User: The target is a bacterial N-acetylmuramoyl-L-alanine amidase.

Target sequence: MNKITIHSSATPASMDIGAKHIRQWHMAKGWHDIGYHWVIQRDGTLEKGRSTTLPGAHVKGHNRDNIGICLIGGMNAQHQPENNFTPAQMHTLQTALLLLTEHHSLGQQDIYAHNELNPNTSCPSFNLKQWLSRTFY

Starting nanobody, numbered sequentially like the target: EVQLVESGGGLVQPGGSLRLSCAASGGSISNHWMGWFRQAPGKEREFVAAILPVTGLTAYADSVKGRFTISADNSKNTAYLQMNSLKPEDTAVYYCAKFEGERWADWGQGTLVTVSS

Advisor: All structures and binding effects here are computational predictions, with no experimental measurements behind them.

User: What does Glu100→Asp do in the nanobody's CDR3?

Advisor: Glu100 has no consistent contact with the target. The swap is predicted to weaken binding, and the mutant cannot be placed reliably. The charge is unchanged, so side-chain length or loop shape may matter, but the contacts don't explain it. The starting nanobody remains the working design.

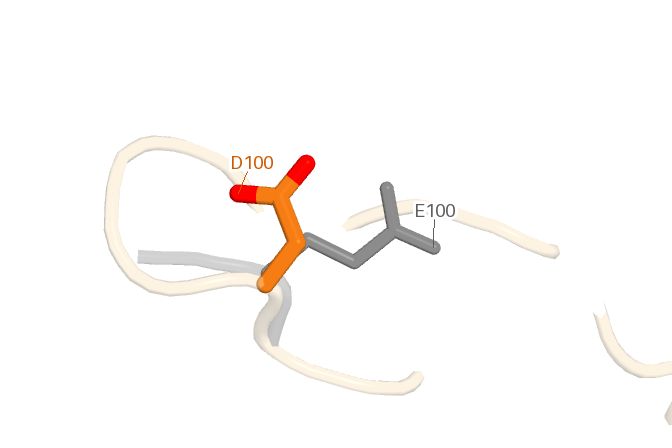
Glu100→Asp, with the old side chain gray and the new one orange; target residues, blue in these close-ups, are too distant to appear. Here and below, any dashes link polar atoms that lie close in one sampled model; the discussion ignores those that don't recur across predictions.

User: What about Trp33→Leu/Leu57→Thr?

Advisor: Trp33 in CDR1 rests against the target's Met15, His21 and Trp25, while Leu57 in CDR2 lies along its helical Lys20, His21 and Gln24. The calculation strongly disfavors the pair and finds no dependable pose. Both swaps remove nonpolar surface, a plausible cause, though their effects can't be separated.

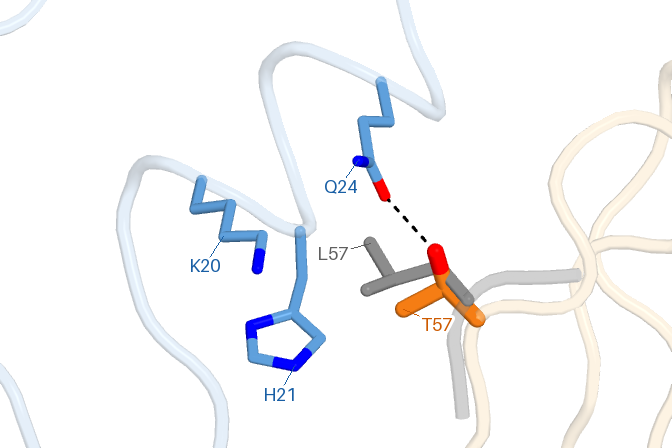
Leu57→Thr beside the target's Lys20, His21 and Gln24.

User: And Trp104→Asn, in CDR3?

Advisor: Trp104 sits against the target's Met15. This swap is predicted to strengthen binding greatly, and the mutant becomes the working design.

Asn104 only grazes the target's His79, but its neighbors rearrange. The binder's Phe99 leaves the target's Ala10 and Trp25 for Met15 and His79, and the binder's Glu100 settles against Trp25. Framework Arg45 loses its backbone hydrogen bond to the target's Gln78. Removing the bulky ring probably lets CDR3 fit better.

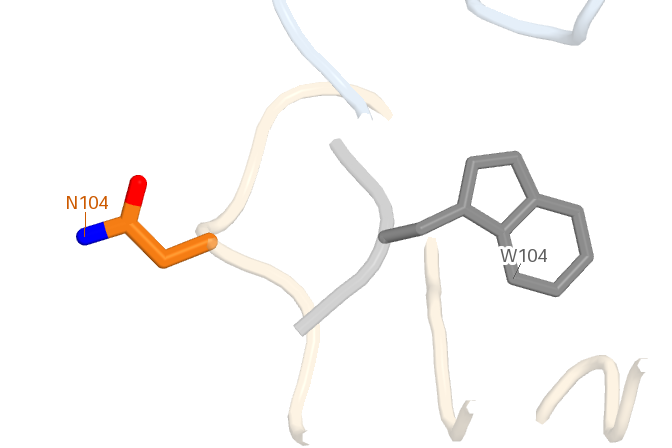
Trp104→Asn, with the old binder laid onto the new pose and no target residue near enough to draw.

User: How does Asn31→Leu/Leu57→Lys fare?

Advisor: Asn31 in CDR1 brushes the target's Trp25, Ala28 and Lys29, and Leu57 covers its Lys20, His21 and Gln24. Predicted binding is much weaker, with no trustworthy placement, so neither swap is kept. A lysine near the target's Lys20 could be repelled, but this pair doesn't isolate that effect.

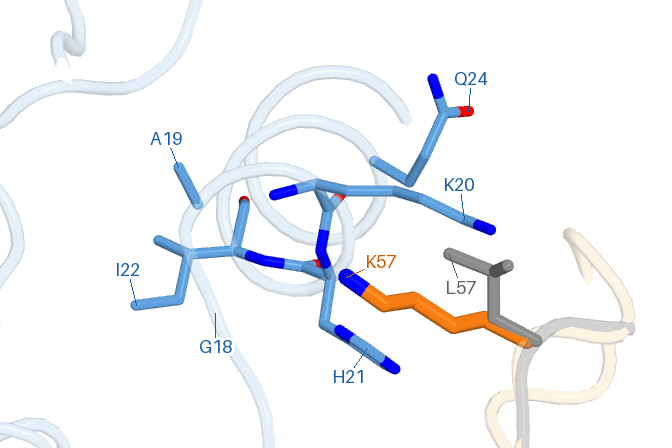
Leu57→Lys, with the mutant laid onto the earlier design's pose near the target's Lys20, His21 and Gln24.

User: What happens with Gly101→Arg/Arg103→Leu?

Advisor: Both original CDR3 residues hydrogen-bond through their backbones to the target's His79. The mutant is heavily disfavored by the calculation and is dropped. Leu103 keeps its bond, whereas Arg101 instead bonds to the target's Tyr36 and the backbone of its Ser8. Accommodating a long side chain in place of glycine may strain the loop, though either swap could contribute.

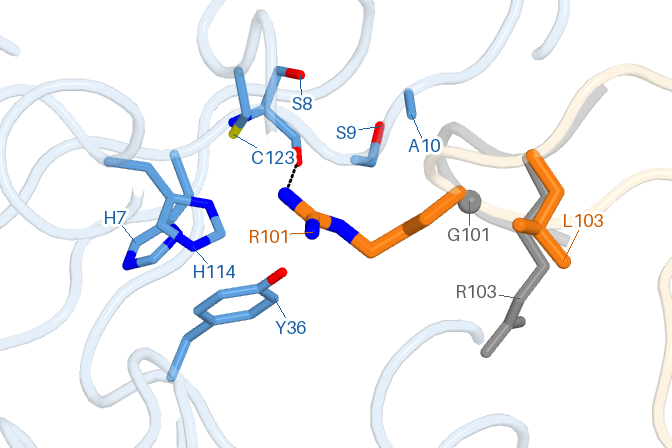
Gly101→Arg/Arg103→Leu, with target residues including Ser8, Ala10 and Tyr36.

User: What about Leu57→Ile alone?

Advisor: Leu57 contacts the target helix at Lys20, His21 and Gln24. Isoleucine is favored by the calculation and joins the working design. It touches the same residues, and the binder's nearby Thr55 gains a hydrogen bond to the target's Gln24. Branching closer to the backbone may seat CDR2 better while keeping the patch nonpolar.

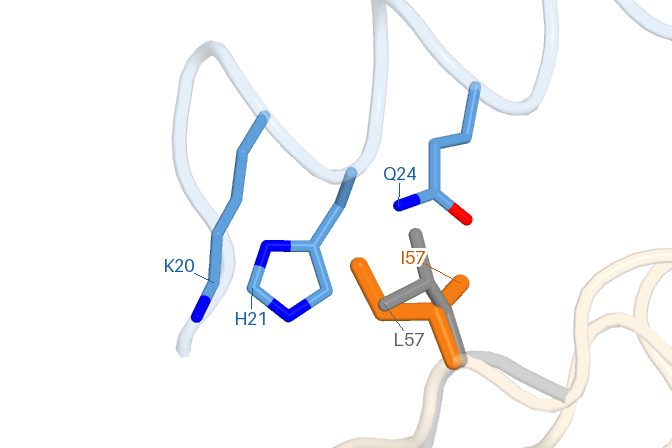
Leu57→Ile against the target's Lys20, His21 and Gln24.

User: And Gly101→Asp?

Advisor: Gly101 makes a backbone hydrogen bond to the target's His79. The swap is predicted to weaken binding sharply, so glycine stays.

Asp101 retains that bond, and the binder's Glu102 adds its own backbone bond to His79. However, the binder's Phe99 leaves the target's Met15, and its Glu100 loses both the contact with the target's Trp25 and a salt bridge to Lys29. Glycine probably allows a loop shape that a side chain disturbs.

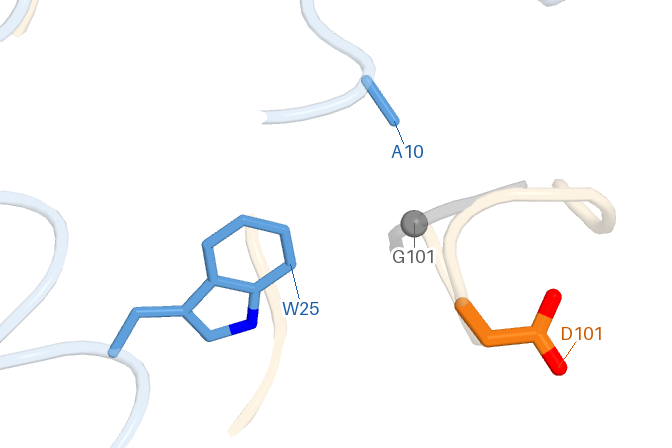
Gly101→Asp near the target's Ala10 and Trp25.

User: How about Thr55→Ser/Phe99→Trp?

Advisor: Thr55 in CDR2 touches and hydrogen-bonds to the target's Gln24, and Phe99 in CDR3 contacts its Met15 and His79. Together the swaps are predicted to strengthen binding, and both enter the working design.

Ser55 still touches Gln24 but lacks the hydrogen bond, Trp99 keeps the same partners, and the binder's Glu102 stops resting against the target's Ser122. The larger ring may fill the space between Met15 and His79 better, but neither swap can be credited alone.

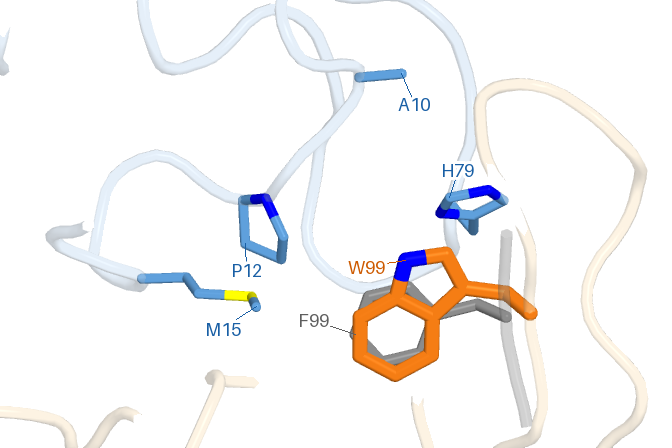
Phe99→Trp among the target's Ala10, Pro12, Met15 and His79.

User: What does Glu102→Thr/Asn104→Trp do?

Advisor: Glu102 lies against the target's Thr121 and hydrogen-bonds to it and to the backbone of Ser122 and Cys123. Asn104 just skims the target's His79. The calculation strongly disfavors this mutant, leaving its pose uncertain, and it is set aside. Threonine is probably too short and lacks the carboxylate for those bonds, while tryptophan restores bulk whose removal was favored earlier.

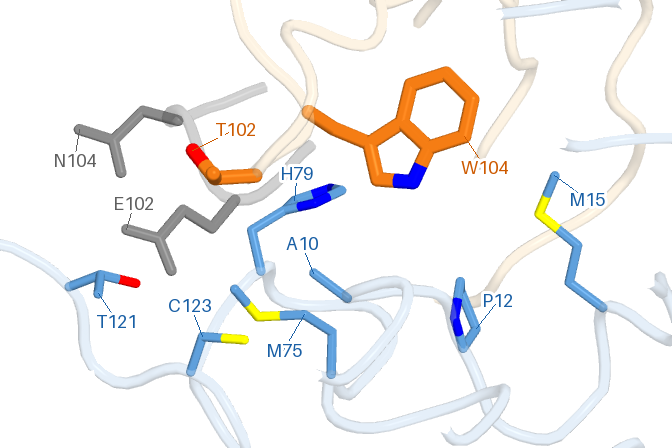
Glu102→Thr/Asn104→Trp, with target residues including Met15, His79, Thr121 and Cys123.

User: And Ser55→Glu/Ala105→Asp?

Advisor: Ser55 touches the target's Gln24, and Ala105 in CDR3 rests on its His79. Binding is predicted to weaken substantially, so the working design is unchanged.

Glu55 still meets Gln24, but Asp105 has no lasting contact. The binder also loses Arg103's backbone bond to the target's His79 and Trp107's contact with its Gln78. The losses cluster near position 105, suggesting that a carboxylate fits poorly there, although Glu55 may share the cost.

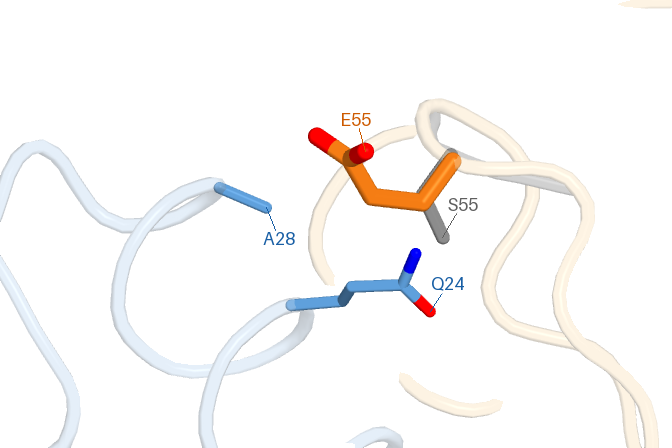
Ser55→Glu near the target's Gln24 and Ala28.

User: What about Leu52→Arg, in CDR2?

Advisor: Leu52 nestles against the target's Gln24 and Trp25. Arginine is strongly disfavored by the calculation and is not adopted. It keeps only Trp25, and the binder loses Ser55's contact with the target's Gln24, Ile57's with Lys20, and Thr58's backbone bond to His21. The long, charged side chain seems to pry CDR2 away from the helix.

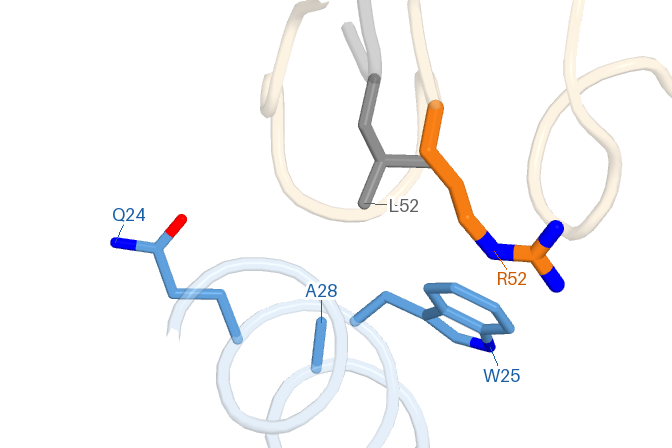
Leu52→Arg beside the target's Gln24, Trp25 and Ala28.

User: How does Asn31→Ile fare?

Advisor: In the working design, Asn31 touches the target's Ala28. Predicted binding is essentially unchanged, so asparagine stays. Ile31 makes the same contact, suggesting that this peripheral position accepts polar or nonpolar side chains. That also makes Lys57 the likelier problem in Asn31→Leu/Leu57→Lys.

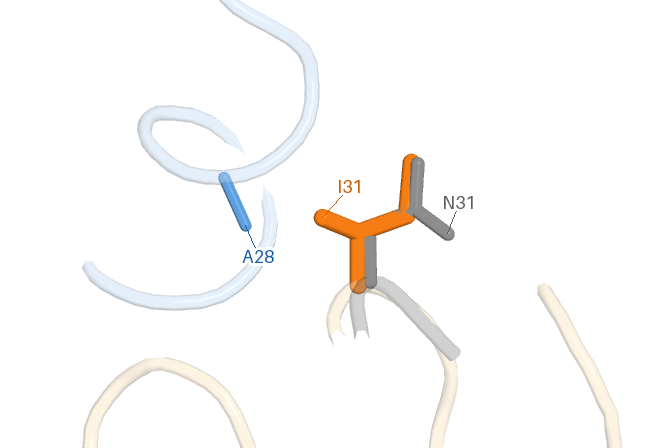
Asn31→Ile next to the target's Ala28.

User: And Trp99→Pro?

Advisor: Trp99 spans the target's Met15 and His79. The swap is predicted to weaken binding severely, and no reliable pose emerges, so it is rejected. Proline removes the aromatic surface that both phenylalanine and tryptophan offer, and its rigid backbone may also distort CDR3.

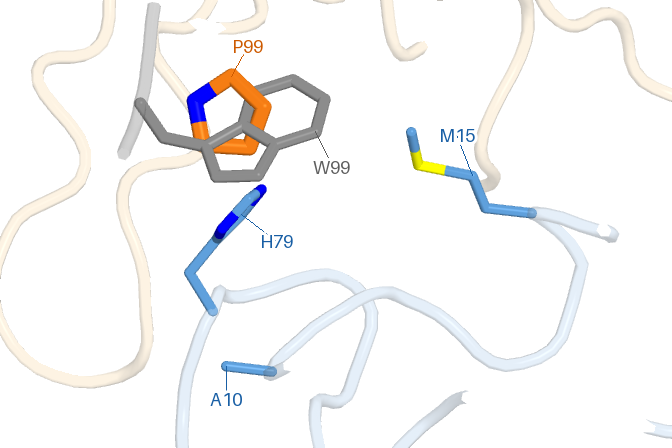
Trp99→Pro near the target's Ala10, Met15 and His79.

User: What does Arg103→Lys do?

Advisor: Arg103 uses its backbone to hydrogen-bond to the target's His79. The calculation is about neutral on this swap, and arginine is retained. Lys103 keeps the bond, as expected for a main-chain interaction. The binder's Glu102 loses its bond to the backbone of the target's Cys123, at no evident cost.

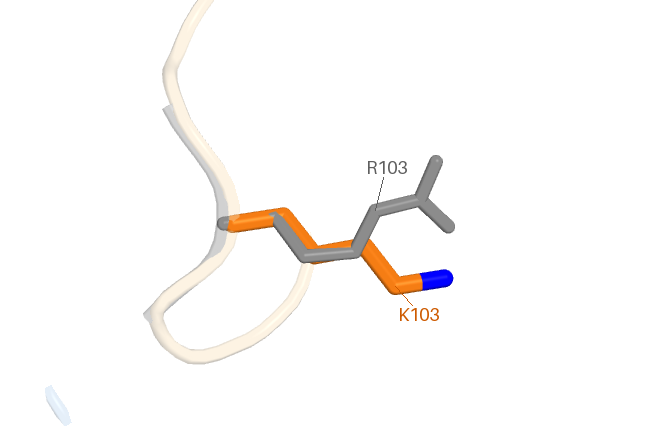
Arg103→Lys, with no target residue close enough to show.

User: And Arg103→Thr?

Advisor: This swaps the same residue, with its backbone bond to the target's His79, for a short, uncharged one. Predicted binding again stays about level, and the working design stands. Thr103 preserves the bond, so neither length nor positive charge seems necessary. That points toward Arg101 as the main liability in Gly101→Arg/Arg103→Leu.

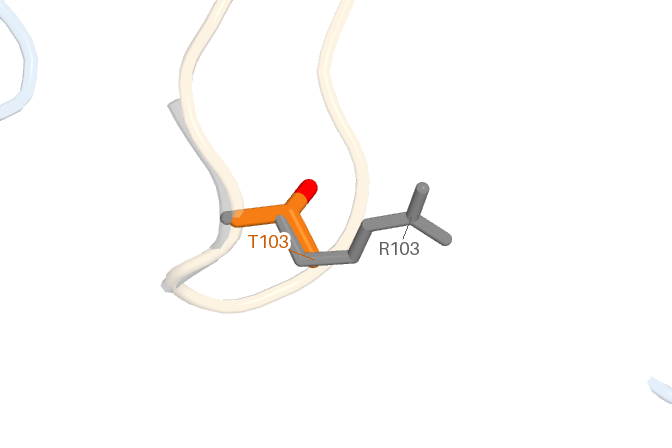
Arg103→Thr, with no target residue within drawing range.

User: What about Gly101→Val/Glu102→Leu?

Advisor: Gly101 bonds through its backbone to the target's His79, while Glu102 bonds to the target loop from Thr121 to Cys123. The pair is disfavored by the calculation and is not carried forward.

Val101 has no consistent contact, and Leu102 moves to the target's Pro12 and Met75. The binder gains backbone bonds from Arg45 to the target's Gln78 and from Glu100 to Trp25, and its Trp107 meets His79. Meanwhile its Arg45, Ala50 and Trp99 lose the target's Ala77, Met15 and His79, respectively. The new contacts apparently fail to repay the lost ones, though the two swaps can't be disentangled.

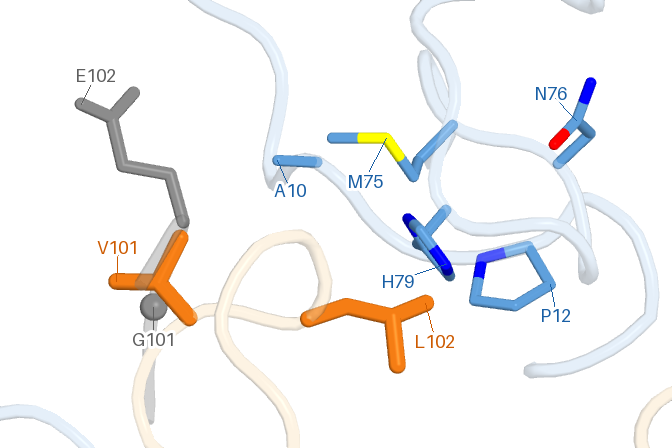
Gly101→Val/Glu102→Leu, with the old binder laid onto the new pose near the target's Pro12, Met75 and His79.

User: And Trp33→Gly?

Advisor: Trp33 lies against the target's Met15, His21 and Trp25. Glycine is predicted to weaken binding drastically, with no credible pose, so tryptophan stays. Losing the ring probably leaves a cavity at the center of the interface, consistent with the earlier mutant containing Leu33.

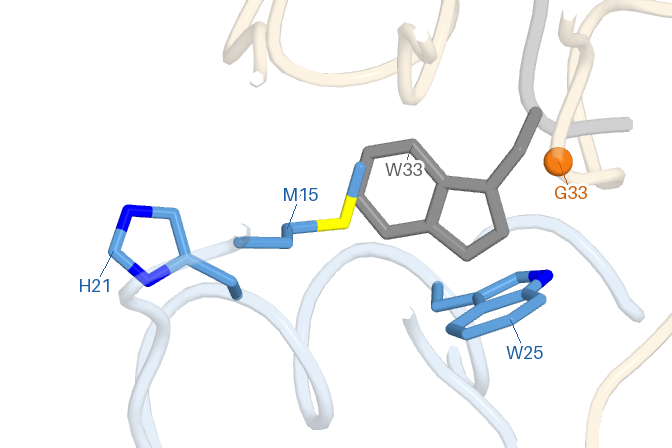
Trp33→Gly beside the target's Met15, His21 and Trp25.

User: Which design comes out best, and what does this target want from a binder?

Advisor: The best carries Trp104→Asn, Leu57→Ile and Thr55→Ser/Phe99→Trp. The calculation favors it strongly over the start and models its interface with confidence.

Final sequence: EVQLVESGGGLVQPGGSLRLSCAASGGSISNHWMGWFRQAPGKEREFVAAILPVSGITAYADSVKGRFTISADNSKNTAYLQMNSLKPEDTAVYYCAKWEGERNADWGQGTLVTVSS

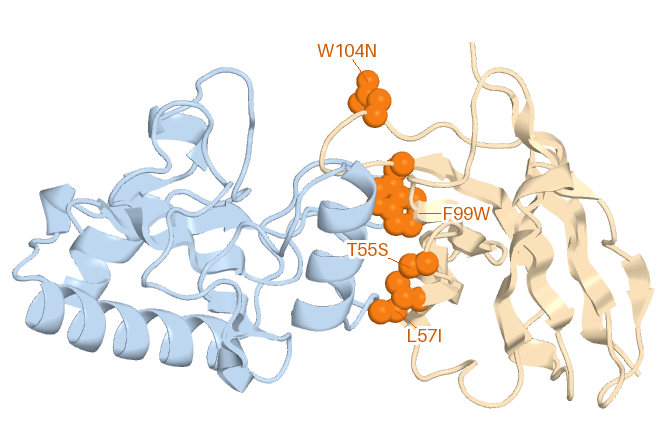
The final complex, with the target pale blue, the binder pale orange and side chains that differ from the start as orange spheres.

The predictions favor aromatic rings around the target's Met15: binder Trp33 reaching toward His21 and Trp25, and Trp99 toward His79. Framework Phe37 and Phe47, never swapped here, cover the target's Pro12. Along the target helix from Lys20 to Trp25, the preference is for medium-sized nonpolar side chains, with leucine at binder position 52 and isoleucine at 57.

In the binder's CDR3, the predictions favor Glu100 near the target's Trp25 and Lys29, glycine at 101, and asparagine over tryptophan at 104. Judging from paired swaps, they also favor Glu102 against the target's Thr121 loop and a small, uncharged Ala105 against its His79. Binder positions 31 and 103 appear tolerant.

The changes to avoid are stripping the rings from binder positions 33 or 99, putting arginine at 52, shortening Glu100, adding a side chain at 101 and restoring bulk at 104. Positive charge at 57 and negative charge at 105 are suspect too, though each appears only in a pair.